The target is a DUF3883 domain-containing protein from Prevotella.

Target sequence: MLSVEDDGKTPRYIEVKTTTDSMNNPFYFSATEMRFSREHKEHYYLYRVYTLKQSGQQADVTLLHGSLEELSADPICYQAKVEL

Starting nanobody, numbered sequentially along the chain: EVQLVESGGGLVQPGGSLRLSCAASGVTISDYITGWFRQAPGKGREFVATHYEYGGYGRTNYADSVKGRFTISRDNAGNSVYLQMNSLRAEDTAVYYCLFIKIILPGGPRANLYWGQGTQVTVSS

All structures and effects on binding described here were predicted by a model, not measured in a laboratory.

## Design 1: D31→M/I103→W/L113→Q

The starting nanobody had no reliable pose, so no contacts could be assigned to its D31 in CDR1 or to I103 and L113 in CDR3. Mutating all three was expected to reduce affinity. The variant also lacked a dependable pose, leaving the cause unknown.

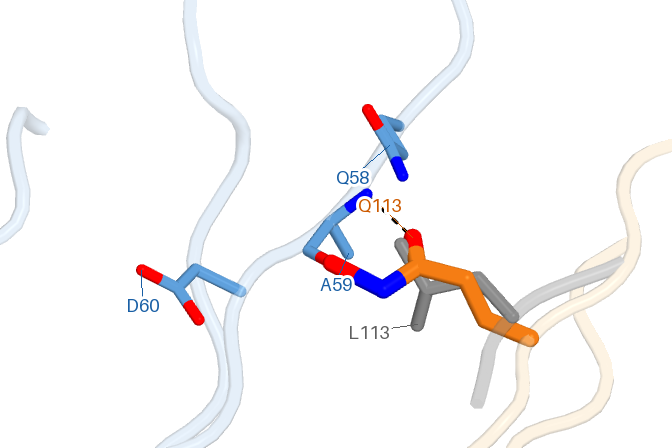
L113→Q near target Q58, A59 and D60, with the old side chain in gray, the new one in orange and target residues in blue. Dashes in these pictures mark polar contacts in a single prediction; the text goes by what most predictions agree on, which may be fewer bonds.

## Design 2: Y54→D/L105→M/A111→F

Again from the start, this design swapped a CDR2 ring for an acid and changed two nonpolar CDR3 residues, none with known partners. Predicted affinity fell, and the binding position stayed uncertain.

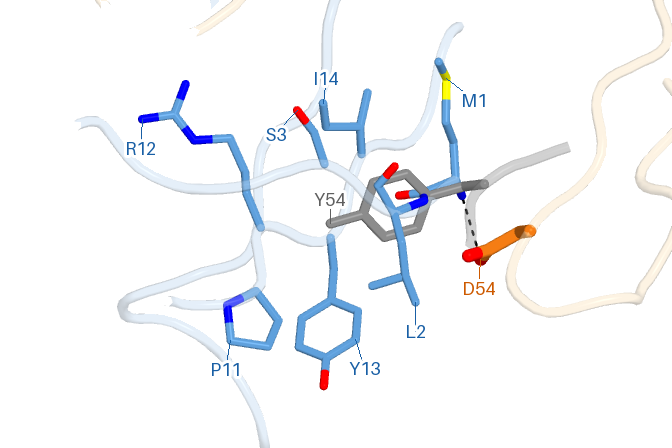
Y54→D with target M1 to S3 and P11 to I14.

## Design 3: D31→E/G55→A

These small mutations lengthened the CDR1 acid and added a methyl group in CDR2, where contacts were also undefined. Affinity was expected to stay about the same. No clear pose emerged, and the start remained the running best.

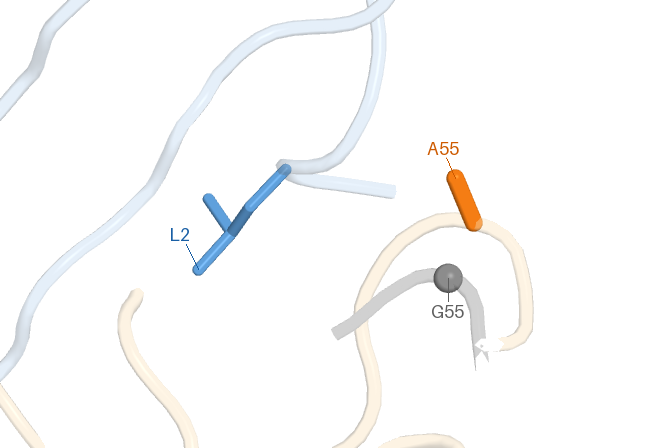
G55→A beside target L2.

## Design 4: D31→S/I33→K

Two CDR1 residues with no established contacts were replaced, removing a negative charge and adding a positive one. The pair was expected to reduce affinity, with no trustworthy structure to show why.

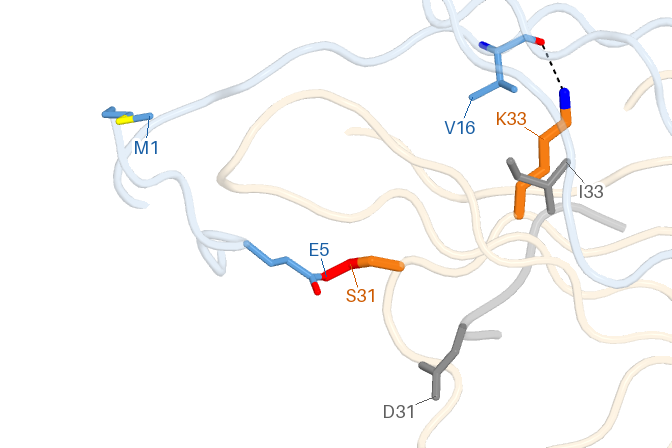
I33→K and D31→S with target M1, E5 and V16.

## Design 5: Y54→H/I103→M/L113→S

Here CDR2 received a smaller ring, while CDR3 traded two branched side chains for a flexible one and a small polar one. None of the originals had a known partner. The model pointed to lower affinity and again could not place the nanobody reliably.

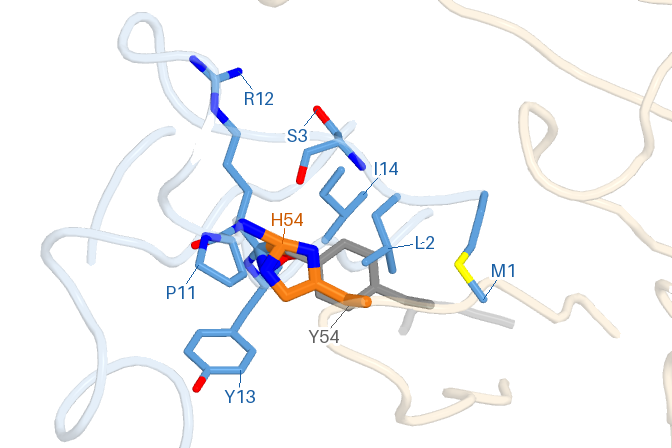
Y54→H with target M1 to S3 and P11 to I14.

## Design 6: Y52→W/N112→D/L113→W

Tryptophans entered CDR2 and CDR3, along with an acid, at positions whose contacts were unresolved. A drop in affinity was predicted. The added bulk produced no convincing interface.

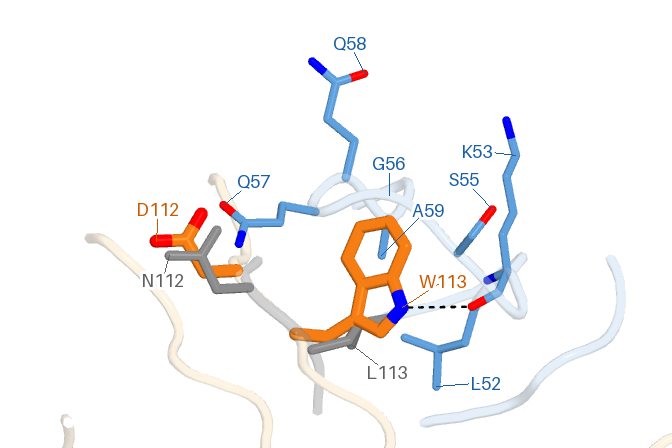
L113→W and N112→D near target L52, K53 and S55 to A59.

## Design 7: L99→R/P109→A

This design put a charge at the base of CDR3 and removed a proline further along, neither with defined contacts. It was expected to reduce affinity. Its pose was uncertain too, and the start stayed in place.

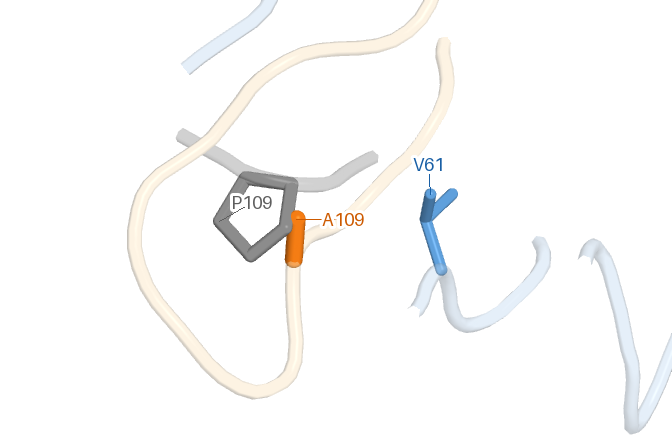
P109→A beside target V61.

## Design 8: Y52→S/L113→Q

The starting nanobody's Y52 in CDR2 and L113 in CDR3, with no assignable contacts, both became polar. The pair was expected to enhance affinity and became the running best.

A credible pose appeared. Binder Q113 lay against target L52, G56, Q57 and Q58, and hydrogen-bonded to the backbone of K53, G56 and Q58. Its own backbone paired with Q57. A glutamine amide can both donate and accept hydrogen bonds, which probably suits this loop's exposed backbone.

Binder S52 only grazed target V16, so losing the tyrosine may have made room. Q113 had not been enough in design 1, and neither mutation can take sole credit.

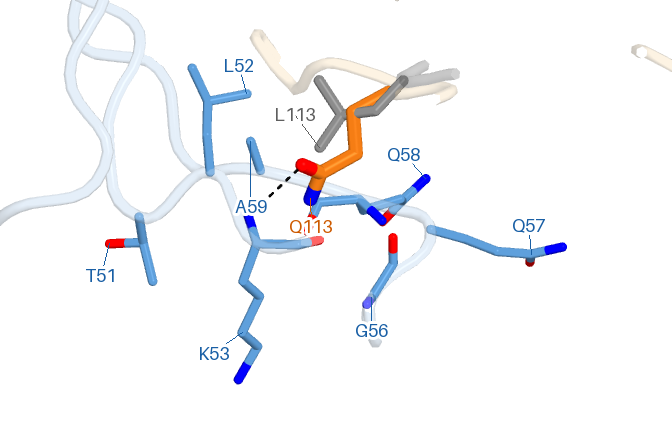
L113→Q among target T51 to K53 and G56 to A59.

## Design 9: P109→W/Q113→D

In the running best, binder P109 rested on target V61, while Q113 held the target loop. Replacing both left expected affinity essentially unchanged, and design 8 was kept.

The nanobody adopted a different pose, with D113 touching and hydrogen-bonding to target Y47, and W109 just reaching V16. The tie therefore says little about whether aspartate could do glutamine's job in the original site.

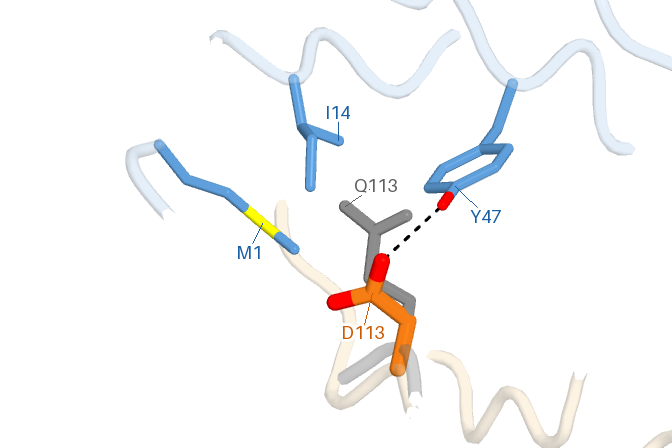
Q113→D with target M1, I14 and Y47, the old binder overlaid on the new pose.

## Design 10: Y54→F/N112→L

Binder Y54 in CDR2 sat against target L2 and I14, and N112 in CDR3 hydrogen-bonded to target Q58. Mutating them was expected to enhance affinity greatly, giving a new running best.

F54 kept both nonpolar partners, while L112 only brushed Q57 and Q58. Elsewhere in CDR2, Y57 gained contact with target I14, and R59 with target E15. Binder Q113 lost its packing on G56, and W115 and G116 lost contacts with Q54. Removing a hydroxyl may have let CDR2 settle against a greasy patch, though L112's share cannot be separated.

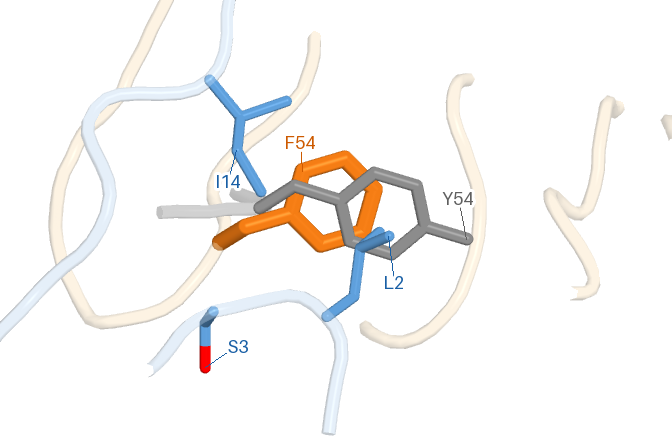
Y54→F with target L2, S3 and I14.

## Design 11: Y57→S/I103→L

Binder Y57 in CDR2 covered target Y13, I14 and F36, and I103 in CDR3 touched L2 and Y47. Predicted affinity fell sharply with these mutations, so design 10 stood.

The pose became unreliable. Serine cannot cover an aromatic patch as tyrosine does, which is a plausible cause, but leucine's different branching may also have mattered.

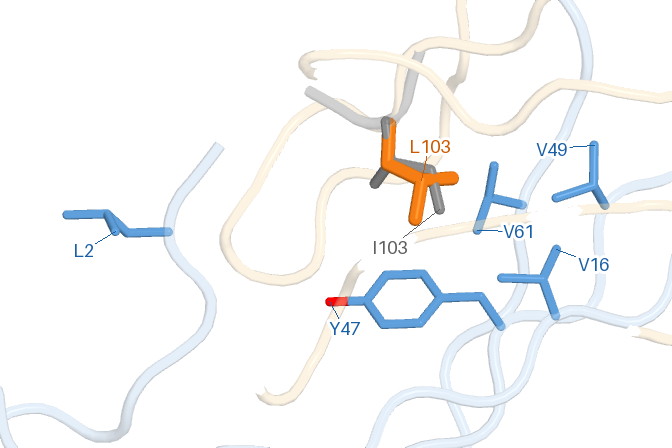
I103→L amid target L2, V16, Y47, V49 and V61.

## Design 12: F54→Y/Q113→L

This design restored two starting residues. Binder F54 had touched target L2 and I14, and Q113 had hydrogen-bonded to the backbone of K53, G56 and Q58. The reversions were expected to reduce affinity substantially and were dropped.

L113 still nestled against the loop and kept the backbone pairing with Q57, but its side chain could form no hydrogen bonds. Y54 touched M1, I14 and Y47 rather than L2. Binder L105 and P109 reached target L63, while Y57 lost I14, and I101 lost V49 and L52. Both the missing amide and the shifted packing probably contributed.

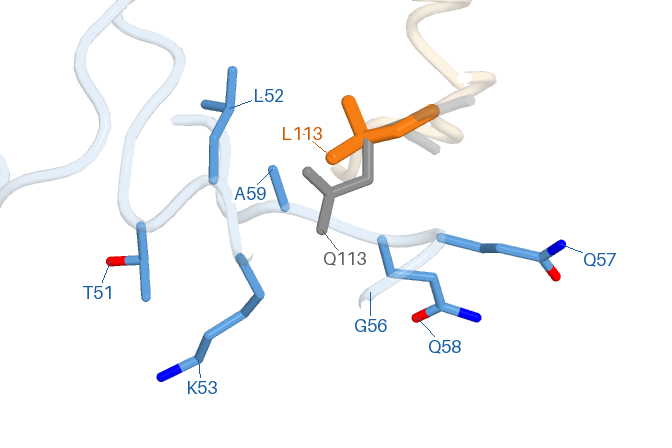
Q113→L among target T51 to K53 and G56 to A59.

## Design 13: Y32→F/L99→I/P109→Y

Binder Y32 in CDR1 had no consistent target contact, while in CDR3, L99 touched target L52 and P109 touched V61. Higher affinity was predicted for the triple mutant, which replaced design 10 as the running best.

F32 still had no stable partner, and I99 stayed on L52. Y109 formed a backbone-to-backbone hydrogen bond with V61. Proline lacks a backbone NH, so replacing it may have helped CDR3 pair with this target strand, though the mutation was not tested alone. Binder I104, Q113 and W115 also gained packing on target Q58, G56 and Q54, respectively, while A111 lost its packing on A59.

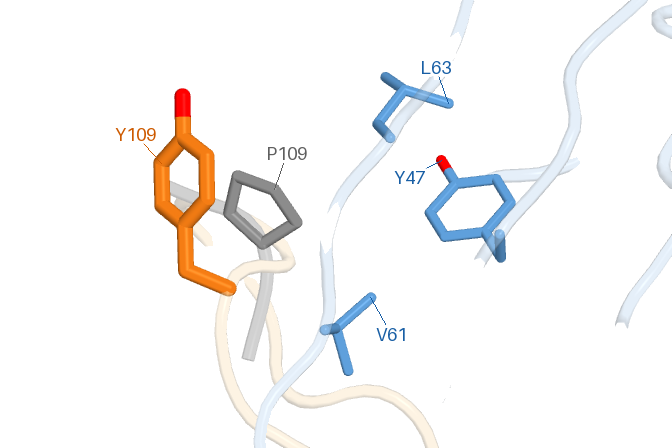
P109→Y with target Y47, V61 and L63.

## Design 14: S52→N/R59→G

In CDR2, S52 lightly touched target I14 and V16, and R59 formed salt bridges with target E15 and E33. The mutations were expected to reduce affinity and were not kept.

G59 made no lasting contact, N52 only skimmed V16, and binder I103 lost target L2. Removing the positive charge that served two glutamates is the likeliest explanation, although N52 could have played a part.

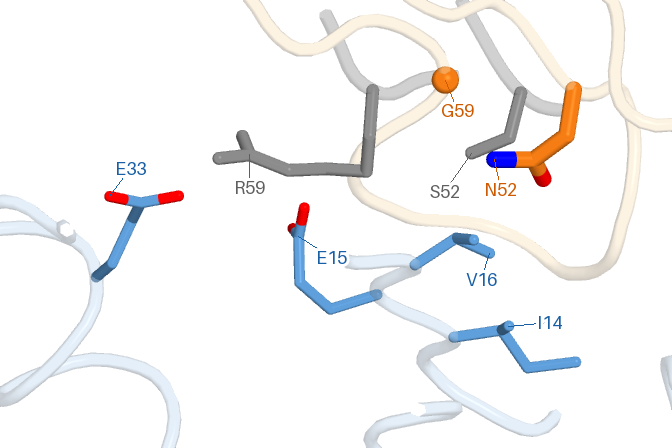
R59→G and S52→N with target I14, E15, V16 and E33.

## Design 15: F54→Y/A111→I

Binder F54 lay on target L2 and I14, and the backbone of A111 in CDR3 paired with target A59. Enlarging both brought a steep fall in predicted affinity, leaving design 13 ahead.

No dependable pose remained. As in design 12, restoring Y54 accompanied a large loss, which supports a preference for phenylalanine. A bulky isoleucine might also have crowded the strand pairing.

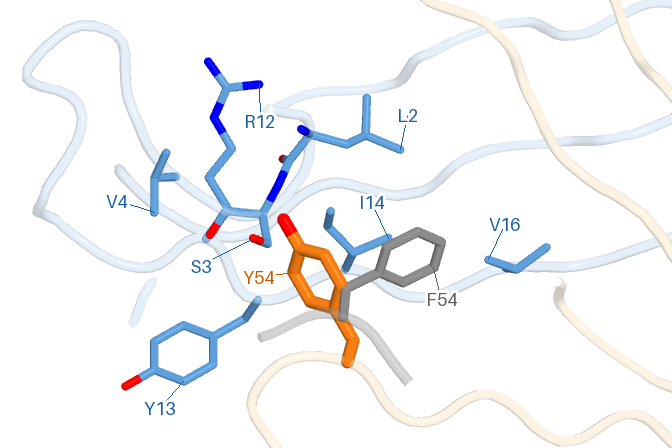
F54→Y near target L2 to V4, R12 to I14 and V16, the variant overlaid on the earlier pose.

## Design 16: I101→L/Y109→P/Q113→L

All three mutations fell in CDR3, where I101 touched target V49 and L52, Y109 paired with V61, and Q113 gripped the loop backbone. Together they were expected to reduce affinity severely.

The model could no longer place the nanobody with confidence. Losing the glutamine amide while restoring proline may have weakened two attachment points at once, and the effect of L101 is unknown.

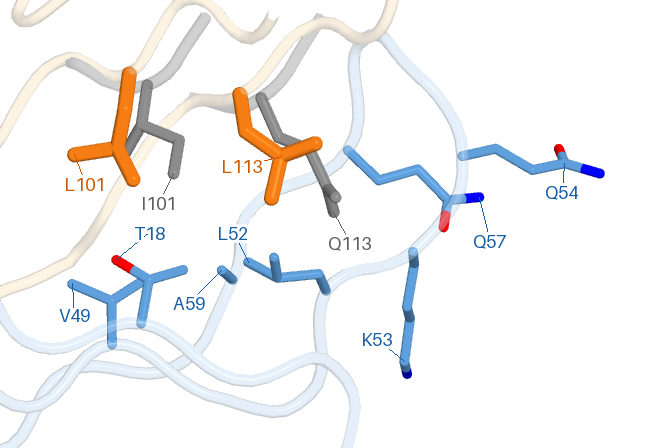
Q113→L and I101→L with target T18, V49, L52 to Q54, Q57 and A59.

## The overall best

Design 13 was the best overall, with a confidently modelled interface and far higher expected affinity than the start. It carried Y32→F/Y52→S/Y54→F/L99→I/P109→Y/N112→L/L113→Q.

Final sequence: EVQLVESGGGLVQPGGSLRLSCAASGVTISDFITGWFRQAPGKGREFVATHSEFGGYGRTNYADSVKGRFTISRDNAGNSVYLQMNSLRAEDTAVYYCIFIKIILPGGYRALQYWGQGTQVTVSS

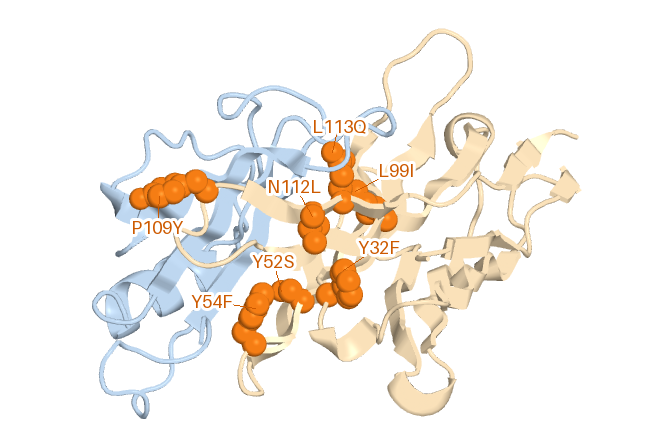
The final complex, with the target in pale blue, the binder in pale orange and side chains that differ from the start as orange spheres.

## What this target wants

The predictions favor nonpolar cover for two target patches. Binder F54, Y57, I103 and L105 covered the one formed by L2, Y13, I14, F36 and Y47. Binder I99 and I101, with framework F37 and W115, covered the one around T20, V49 and L52.

They also favor well-placed polar groups: a glutamine at binder 113 for the target's K53 to Q58 backbone, and an arginine at 59 for E15 and E33. Binder R110 paired with target D60, and N61 hydrogen-bonded to E15 and K17, though neither was varied. The backbone of binder 109 and 111 paired with target V61 and A59, which suggests keeping 109 free of proline and 111 small. A small residue at 52 also appeared to suit this pose.

The changes to avoid, according to the predictions, are tyrosine at 54, leucine at 113, and stripping away the ring at 57 or the charge at 59. Each was tested alongside other mutations, so these preferences remain inferences.